# Notebook: a 69-residue minibinder against cytochrome c

The target was cytochrome c from Pseudomonadota, possibly a single domain of the full protein.

Target sequence: MPPVTGPSVVSRDGGMRMPSDYRTRFQYLGAWTVAFADGEAKPGAGPAKEIHTVYASPGVIDAYRKTRRFPEGAILVKEVFHGVGAEMTTGQVSSAGDLVGWFLMVKDSKGRYPGNKLWGDGWGWAWFDADRPLQTTTVDYKAECLGCHVPAKANDWVYVNGYPPLGATAKPAPAQPNAEGAD

Starting binder sequence: MSEEERRRRLREQMQELLEEFRENNKTNISRSTFEAFIEFLLDSDDSDDEVLDLFERFLELAKDGASAI

Backbone model:
């Protein structure tokens, strides 16, 4: 079985690190904003508490449009930013402030890392704090990642309806939960 | 005990944890998402103790508003 990614992202034992060049080599997939909860509003962030941007490794968009599946070795990266508010000609806006971290998913449907608690259900799963792109804090994907993704299980665990580049042929997902980071 | 009885008891335990959590915490995660995760955990090969541990850790994550792709 070929490696899912090069050695700079996935090690032989399934350890993961952020791809250093994703902003220049990956393709924009979509963006999300997270609203403040009722009663939580904090001045300074504008309308969005957080701004999330998502990228896909080269070839993923084309493969998904053709097959409705993520190809082996697909890498999805989500950036999480605090919102920074301003009043501009378009009204109240939020722009990306400090980076909180990244969420990484790497496609593996072949069971290449048995026993590694970061891998399962067709993916590798890892969160990285902004100051530690080479060492994930994730120790168990089922506990830390999977619960928020269960509503997307039918679409290979990804909230594909939020990503227009995946094409007009994307099937409607089941009703979306009120979940942070609906991706 | 039968597998059906095991699943019923585990489901009841997780549902009780969820009700206590929702009484004491705010979350953006919907009840239907929690219930879907309960059913997913019941279908897994994990032991009863691991299932409960995973669910409790998910509840703790839900307090902070976890992020997902």

All structures here were modelled, and whether each change helped or hurt binding was likewise a computed prediction that no experiment has checked.

## Trial 1: S30P, F37Y

Two swaps were made in the starting binder: S30P in a loop and F37Y on helix 2. Predicted affinity was higher, and both swaps were carried forward. F37 had rested against the target's G147 and V150. Y37 lay against L146 and G147 instead, and its side chain hydrogen-bonded to the backbone of the target's K142. Position 30 had no steady contact before or after. Elsewhere, the binder's N28 gained a hydrogen bond to the backbone of the target's A37, while T33 lost its contact with P151. The tyrosine hydroxyl probably helped by adding a polar contact to a greasy one, but the two swaps were not separated.

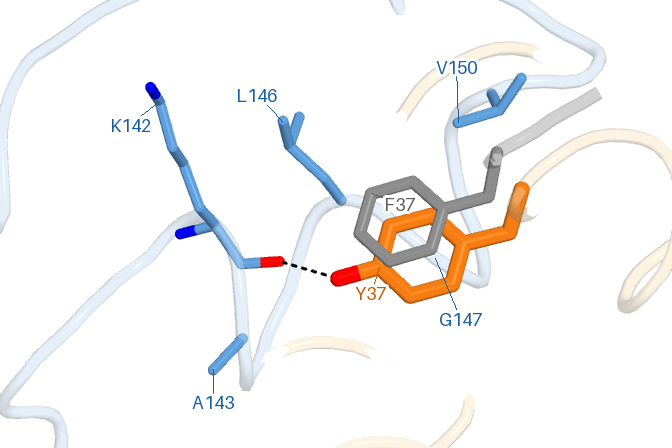
F37Y on the binder, with the old side chain in gray, the new one in orange and the target's K142, A143, L146, G147 and V150 in blue. Here and below, any dashes link polar atoms that lie close in one sampled model; the text counts only contacts that most of the models share.

## Trial 2: T27S, N28R, R57Y, I69V

Four swaps went in together: T27S and N28R in a loop, R57Y on helix 3, and I69V at the binder's last residue. The variant was far less likely to bind, by the model, and the best design so far was kept. It had no trustworthy placement on the target, so there were no new contacts to compare. Before the swaps, T27 only grazed the target's A37, while N28 hydrogen-bonded to the backbone of A35 and A37. R57 formed a salt bridge with D140, and I69 sat against K78, F103 and W127. Tyrosine cannot replace arginine's positive charge opposite D140, which may have contributed, but the blame cannot be divided among the four.

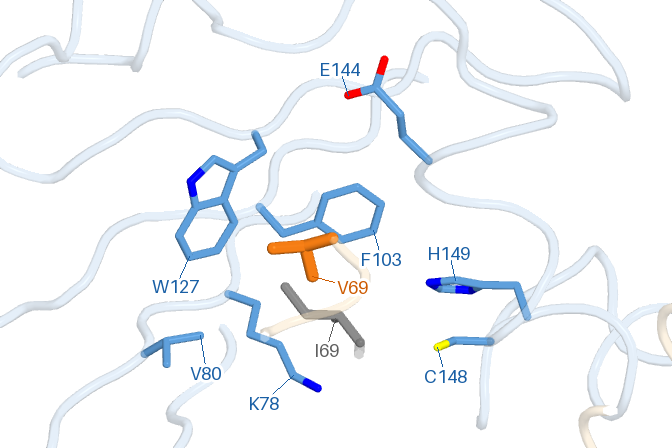
I69V laid onto the earlier design's pose, with the target's K78, V80, F103, W127, E144, C148 and H149.

## Trial 3: Y37Q

A single swap, Y37Q, returned to helix 2. The modelled interface deteriorated badly, and Y37 stayed. Y37 had touched the target's L146 and G147 and hydrogen-bonded to the backbone of K142. With Q37, the binder could no longer be placed with any confidence. Glutamine is polar and could in principle still hydrogen-bond, but it has no aromatic ring. The likely inference is that the ring mattered on this part of the target's helix.

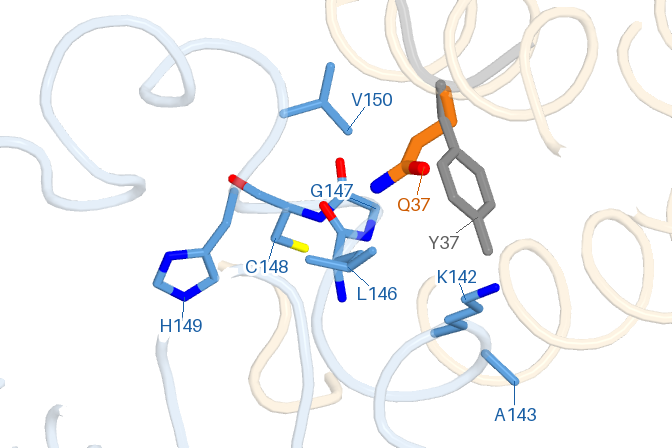
Y37Q laid onto the earlier design's pose, with the target's K142, A143, L146, G147, C148, H149 and V150.

## Trial 4: K26V

K26V replaced a charged loop residue with a small greasy one. Predicted affinity was essentially unchanged, and K26 was retained. The lysine side chain had hydrogen-bonded to the backbone of the target's G39. V26 made only slight contact with A37, D38 and E40. The bond was therefore lost without a visible penalty, which suggests that it contributed little at this edge of the interface.

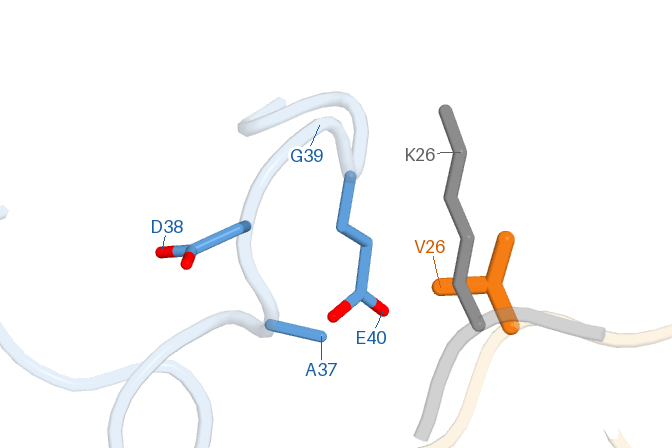
K26V on the binder, with the target's A37, D38, G39 and E40.

## Trial 5: L61H

On helix 3, L61H put a polar ring where a greasy side chain had been. Predicted affinity was much higher, and H61 was carried forward. L61 had rested against the target's E144. H61 kept that contact and added a side-chain hydrogen bond to the E144 backbone. The backbone of the binder's I69 also gained a hydrogen bond to the target's Y163, while Y37 lost its contact with L146. Since this swap was made alone, the gain belongs to it. A polar side chain probably suits the neighborhood of a charged glutamate better than leucine does.

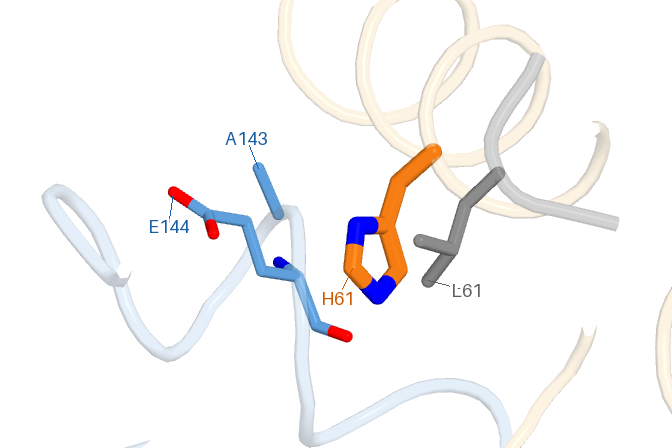
L61H on the binder, with the target's A143 and E144.

## Trial 6: A66G, S67H

Two neighbors in the binder's C-terminal loop were changed, A66G and S67H. The model saw no real difference, so neither swap was kept. A66 had touched the target's C148, and G66 made only faint contact with C148 and H52. S67 had barely reached the target, whereas H67 lay firmly against V80 and W127. The hydrogen bond from H61 to the E144 backbone disappeared. The new histidine contact may have been offset by losses elsewhere, but the paired swaps leave that unsettled.

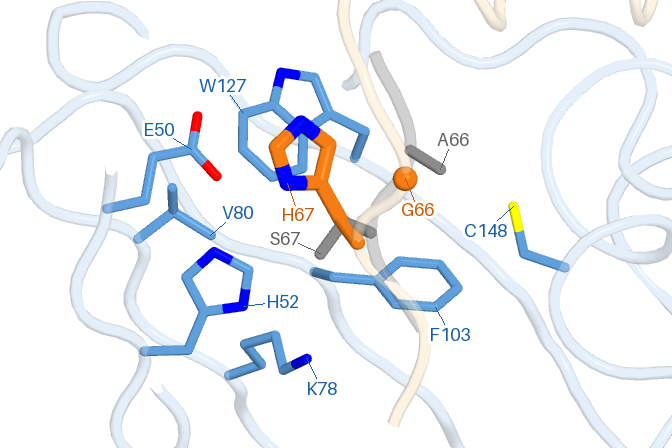
S67H and A66G on the binder, with the target's E50, H52, K78, V80, F103, W127 and C148.

## Trial 7: T33V, F40H, D46E, S67H

Four swaps were combined: T33V and F40H on helix 2, D46E in the following loop, and S67H near the C-terminus. The modelled interface improved, and all four were carried forward. Position 33 made only slight contact in either form. H40 stayed against the target's L146, V150 and W157 but lost F40's contact with K153. E46 preserved the salt bridge that D46 had made with K142, and H67 again lay against V80 and W127. The H61 hydrogen bond to the E144 backbone was absent here too, so that bond was not essential to a good prediction. The swaps largely conserved or extended existing contacts, but the gain cannot be assigned to any one of them.

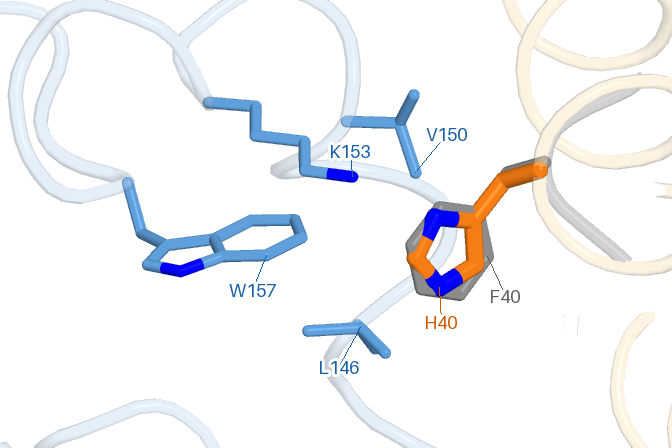
F40H on the binder, with the target's L146, V150, K153 and W157.

## Trial 8: H40I, D43K, R57Y, H67W

This set held H40I and D43K on helix 2, R57Y on helix 3, and H67W in the C-terminal loop. The variant was far less likely to bind, by the model, and the best design so far stood. As in trial 2, the binder had no dependable placement. The contacts at stake were H40 against the target's L146, V150 and W157, the salt bridge from R57 to D140, and H67 against V80 and W127. D43 had no steady contact. Losing the positive charge opposite D140 may again have hurt, though any of the other swaps could have shared in the failure.

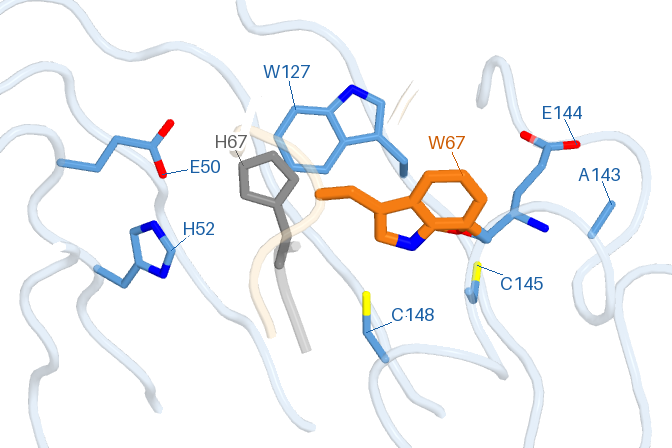
H67W on the binder, with the target's E50, H52, W127, A143, E144, C145 and C148.

## Trial 9: D45G, A66G

Two loop swaps, D45G and A66G, were tried together. Predicted affinity held level, and neither was adopted. D45 had no steady contact with the target, and nor did G45. At position 66, the contact with the target's C148 weakened to a faint one shared with H52. The binder's N28 also lost its contacts with A37. That these losses cost nothing suggests that neither contact was carrying much of the prediction.

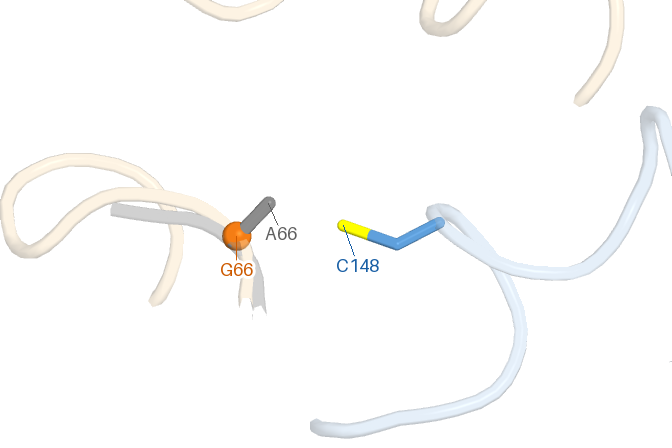
A66G on the binder, with the target's C148.

## Trial 10: E16A, A66G

E16A on helix 1 was paired with A66G in the C-terminal loop. The model rated the result about equal, and the best design so far did not change. Position 16 was away from the target in both forms, while G66 again made weaker contact with C148 than A66 had. The binder's A36 and Y37 both came to rest against the target's V150, but this brought no predicted gain. Glycine has no side chain beyond hydrogen, which probably explains the weaker touch at position 66.

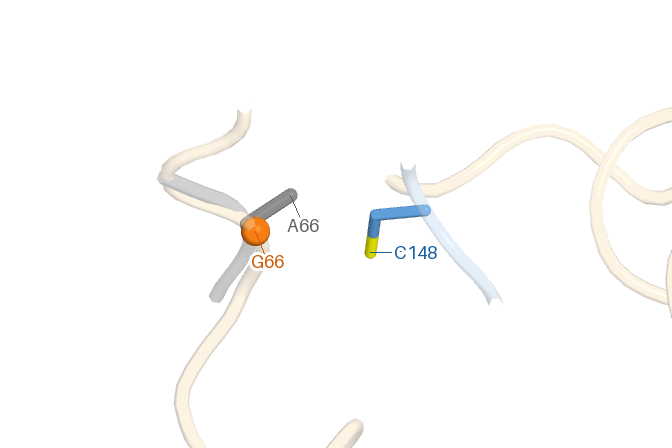
A66G on the binder in this pairing, with the target's C148.

## Trial 11: F58V

F58V trimmed a large aromatic residue on helix 3 to a small greasy one. Predicted affinity fell sharply, and F58 was kept. F58 had rested against the target's G147 and C148, but V58 touched A143 instead. Y37 picked up contacts with L146 and V150, while N28 lost its contacts with A35 and A37. The gains at Y37 did not rescue the variant. Valine was probably too small to fill the space that phenylalanine had occupied.

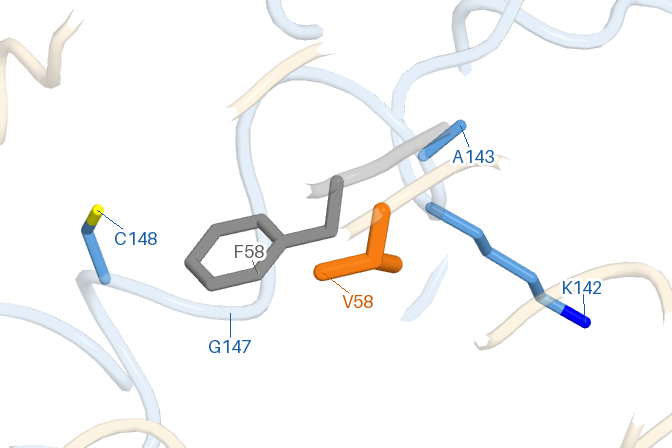
F58V on the binder, with the target's K142, A143, G147 and C148.

## Trial 12: V51I, E56A

Both swaps, V51I and E56A, were on helix 3. Neither moved the prediction noticeably, and neither was kept. Positions 51 and 56 had no steady contact with the target before or after, and no other contact changed. With the interface intact, a level result was unsurprising.

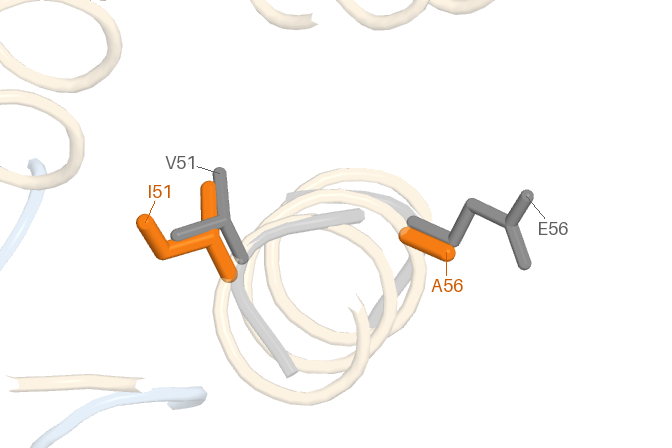
V51I and E56A on the binder, with no target residue close enough to be drawn.

## Trial 13: D43F, H61K

D43F on helix 2 was joined by H61K on helix 3. By the model, binding was about as likely as before, and H61 and D43 remained. Position 43 stayed clear of the target. K61 rested against the target's E144 just as H61 had, while H40 lost its contact with W157. Lysine's positive charge is compatible with a glutamate, which may be why it served about as well as histidine, although D43F was present too.

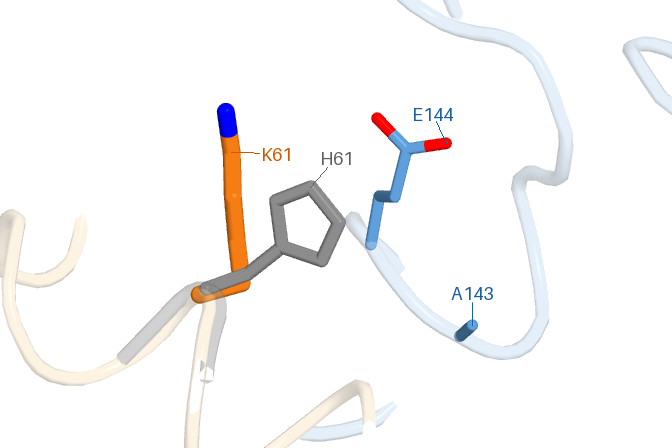
H61K on the binder, with the target's A143 and E144.

## Trial 14: A62S

A62S made a small polar change on helix 3. The modelled interface was neither better nor worse, and A62 was kept. Neither residue had a steady contact with the target, and no contact changed elsewhere. A swap this small, away from the interface, gave the model little to respond to.

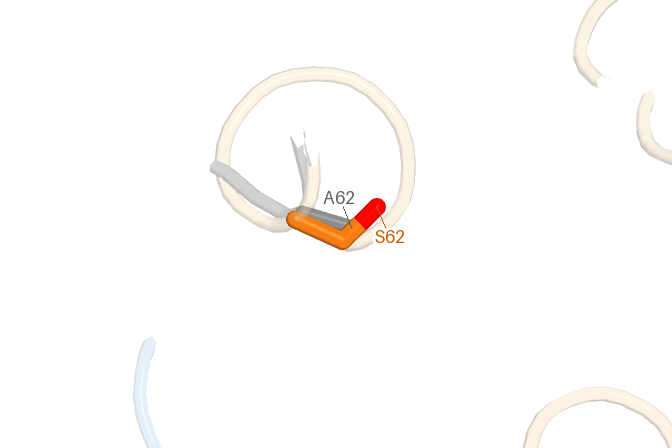
A62S on the binder, with no target residue close enough to be drawn.

## Trial 15: E39A, F58V

E39A on helix 2 accompanied a second test of F58V on helix 3. The variant was predicted to bind far more weakly, and both swaps were dropped. Position 39 had no steady contact in either form. V58 again touched the target's A143 in place of G147 and C148. H40 also lost its contact with L146, and E46 lost its salt bridge with K142. The outcome matched F58V alone in trial 11, so the small side chain at position 58 was probably the main problem here as well.

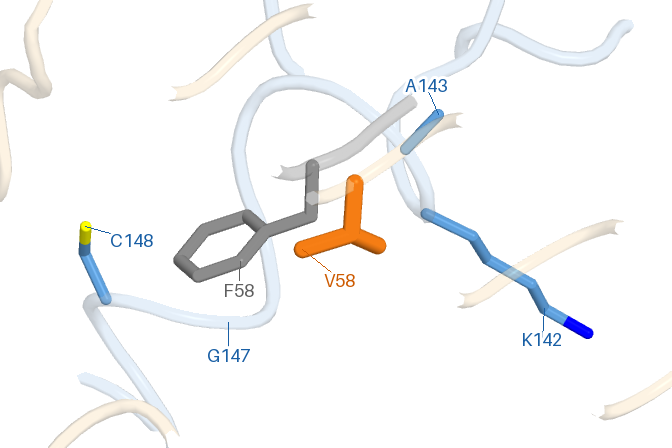
F58V on the binder alongside E39A, with the target's K142, A143, G147 and C148.

## Trial 16: R57E

R57E reversed the charge of a helix 3 residue. Predicted affinity was lower, plainly though not drastically, and R57 stayed. R57 had formed a salt bridge with the target's D140 while lying against A143. E57 kept the A143 contact but placed a negative charge near the negative D140. Repulsion in place of attraction is the likely reason for the drop.

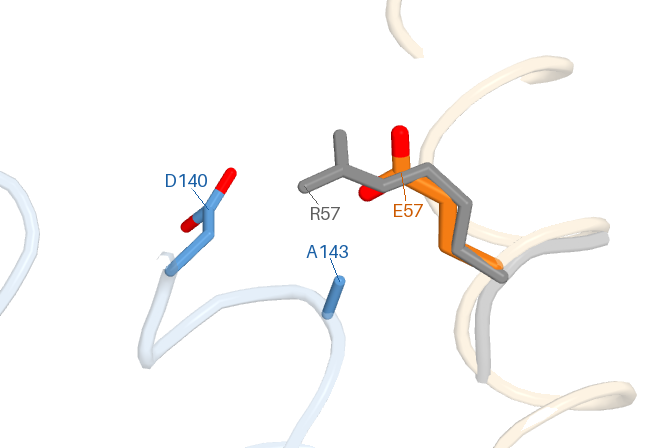
R57E on the binder, with the target's D140 and A143.

## Trial 17: N25G

N25G changed a loop residue near the end of helix 1. The prediction barely moved, and N25 was kept. Position 25 had no steady contact in either form. The nearby N28 lost its hydrogen bond to the backbone of the target's A37 and its contact with that residue, yet the model registered no clear cost. This again suggests that the N28 contact with A37 was dispensable.

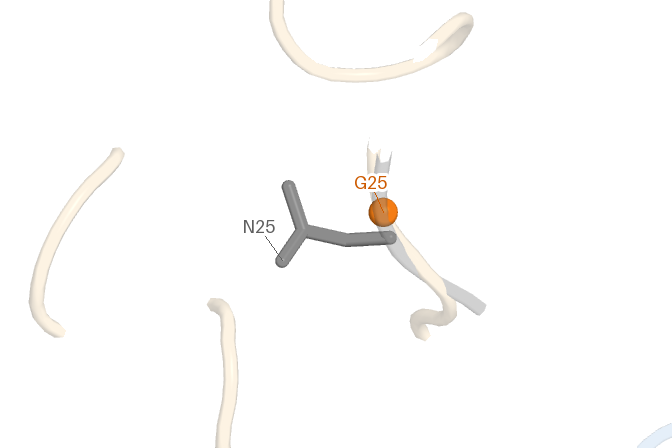
N25G on the binder, with no target residue close enough to be drawn.

## The best design overall

The best design was the one reached in trial 7, carrying S30P, T33V, F37Y, F40H, D46E, L61H and S67H. The model placed it on the target with confidence and predicted much stronger binding than for the starting design.

Final binder sequence: MSEEERRRRLREQMQELLEEFRENNKTNIPRSVFEAYIEHLLDSDESDDEVLDLFERFLEHAKDGAHAI

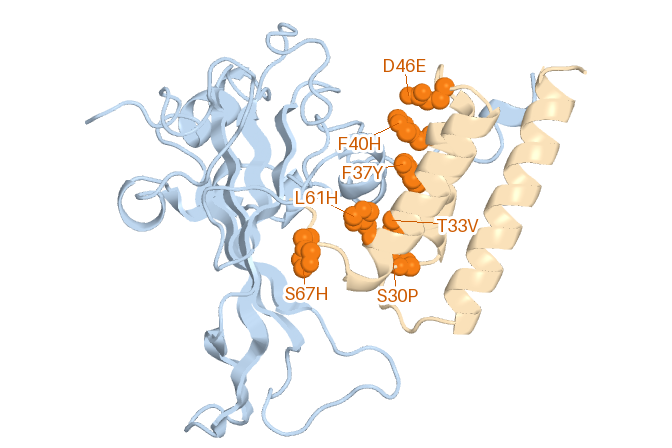
The whole final complex, with the target in pale blue, the binder in pale orange and the side chains that differ from the start as orange spheres.

## What this target wants from a binder

The predictions favored a binder whose helices 2 and 3 cover the target's helix from K142 to V150, with its C-terminal loop reaching the strands around K78, V80, F103 and W127.

The clearest needs were on those two helices. Position 58 called for a large aromatic residue against G147 and C148: valine did badly both alone and in company. Position 37 favored tyrosine, which joined ring contact to a hydrogen bond with the K142 backbone. Glutamine failed there, while the advantage of tyrosine over phenylalanine was seen only alongside S30P. Position 57 favored a positive charge facing D140. Glutamate was worse by itself, and tyrosine appeared only in combinations that failed.

Position 61, beside E144, favored a polar side chain over leucine. Histidine brought a large predicted gain, and lysine held level when paired with D43F. An acidic residue at position 46 can pair with K142, and both aspartate and glutamate did so.

Other lessons are less certain. Histidines at positions 40 and 67 arrived in a successful combination, but neither was shown to help by itself. I69 made broad greasy contact, yet its only replacement, valine, was tested among other swaps. L54, which touched K142 and A143, was never varied.

The loop contacts near A37 to G39 seemed to matter less, since losing them at K26 or N28 could leave the prediction level. Glycine at position 66 never changed the outcome in the pairs where it was tried. Swaps at positions without target contact, such as 51, 56 and 62, also made little difference. The predictions therefore favor keeping the aromatic and charged contacts on helices 2 and 3, and avoiding small replacements at F58, loss of the ring at Y37 and negative charge near D140.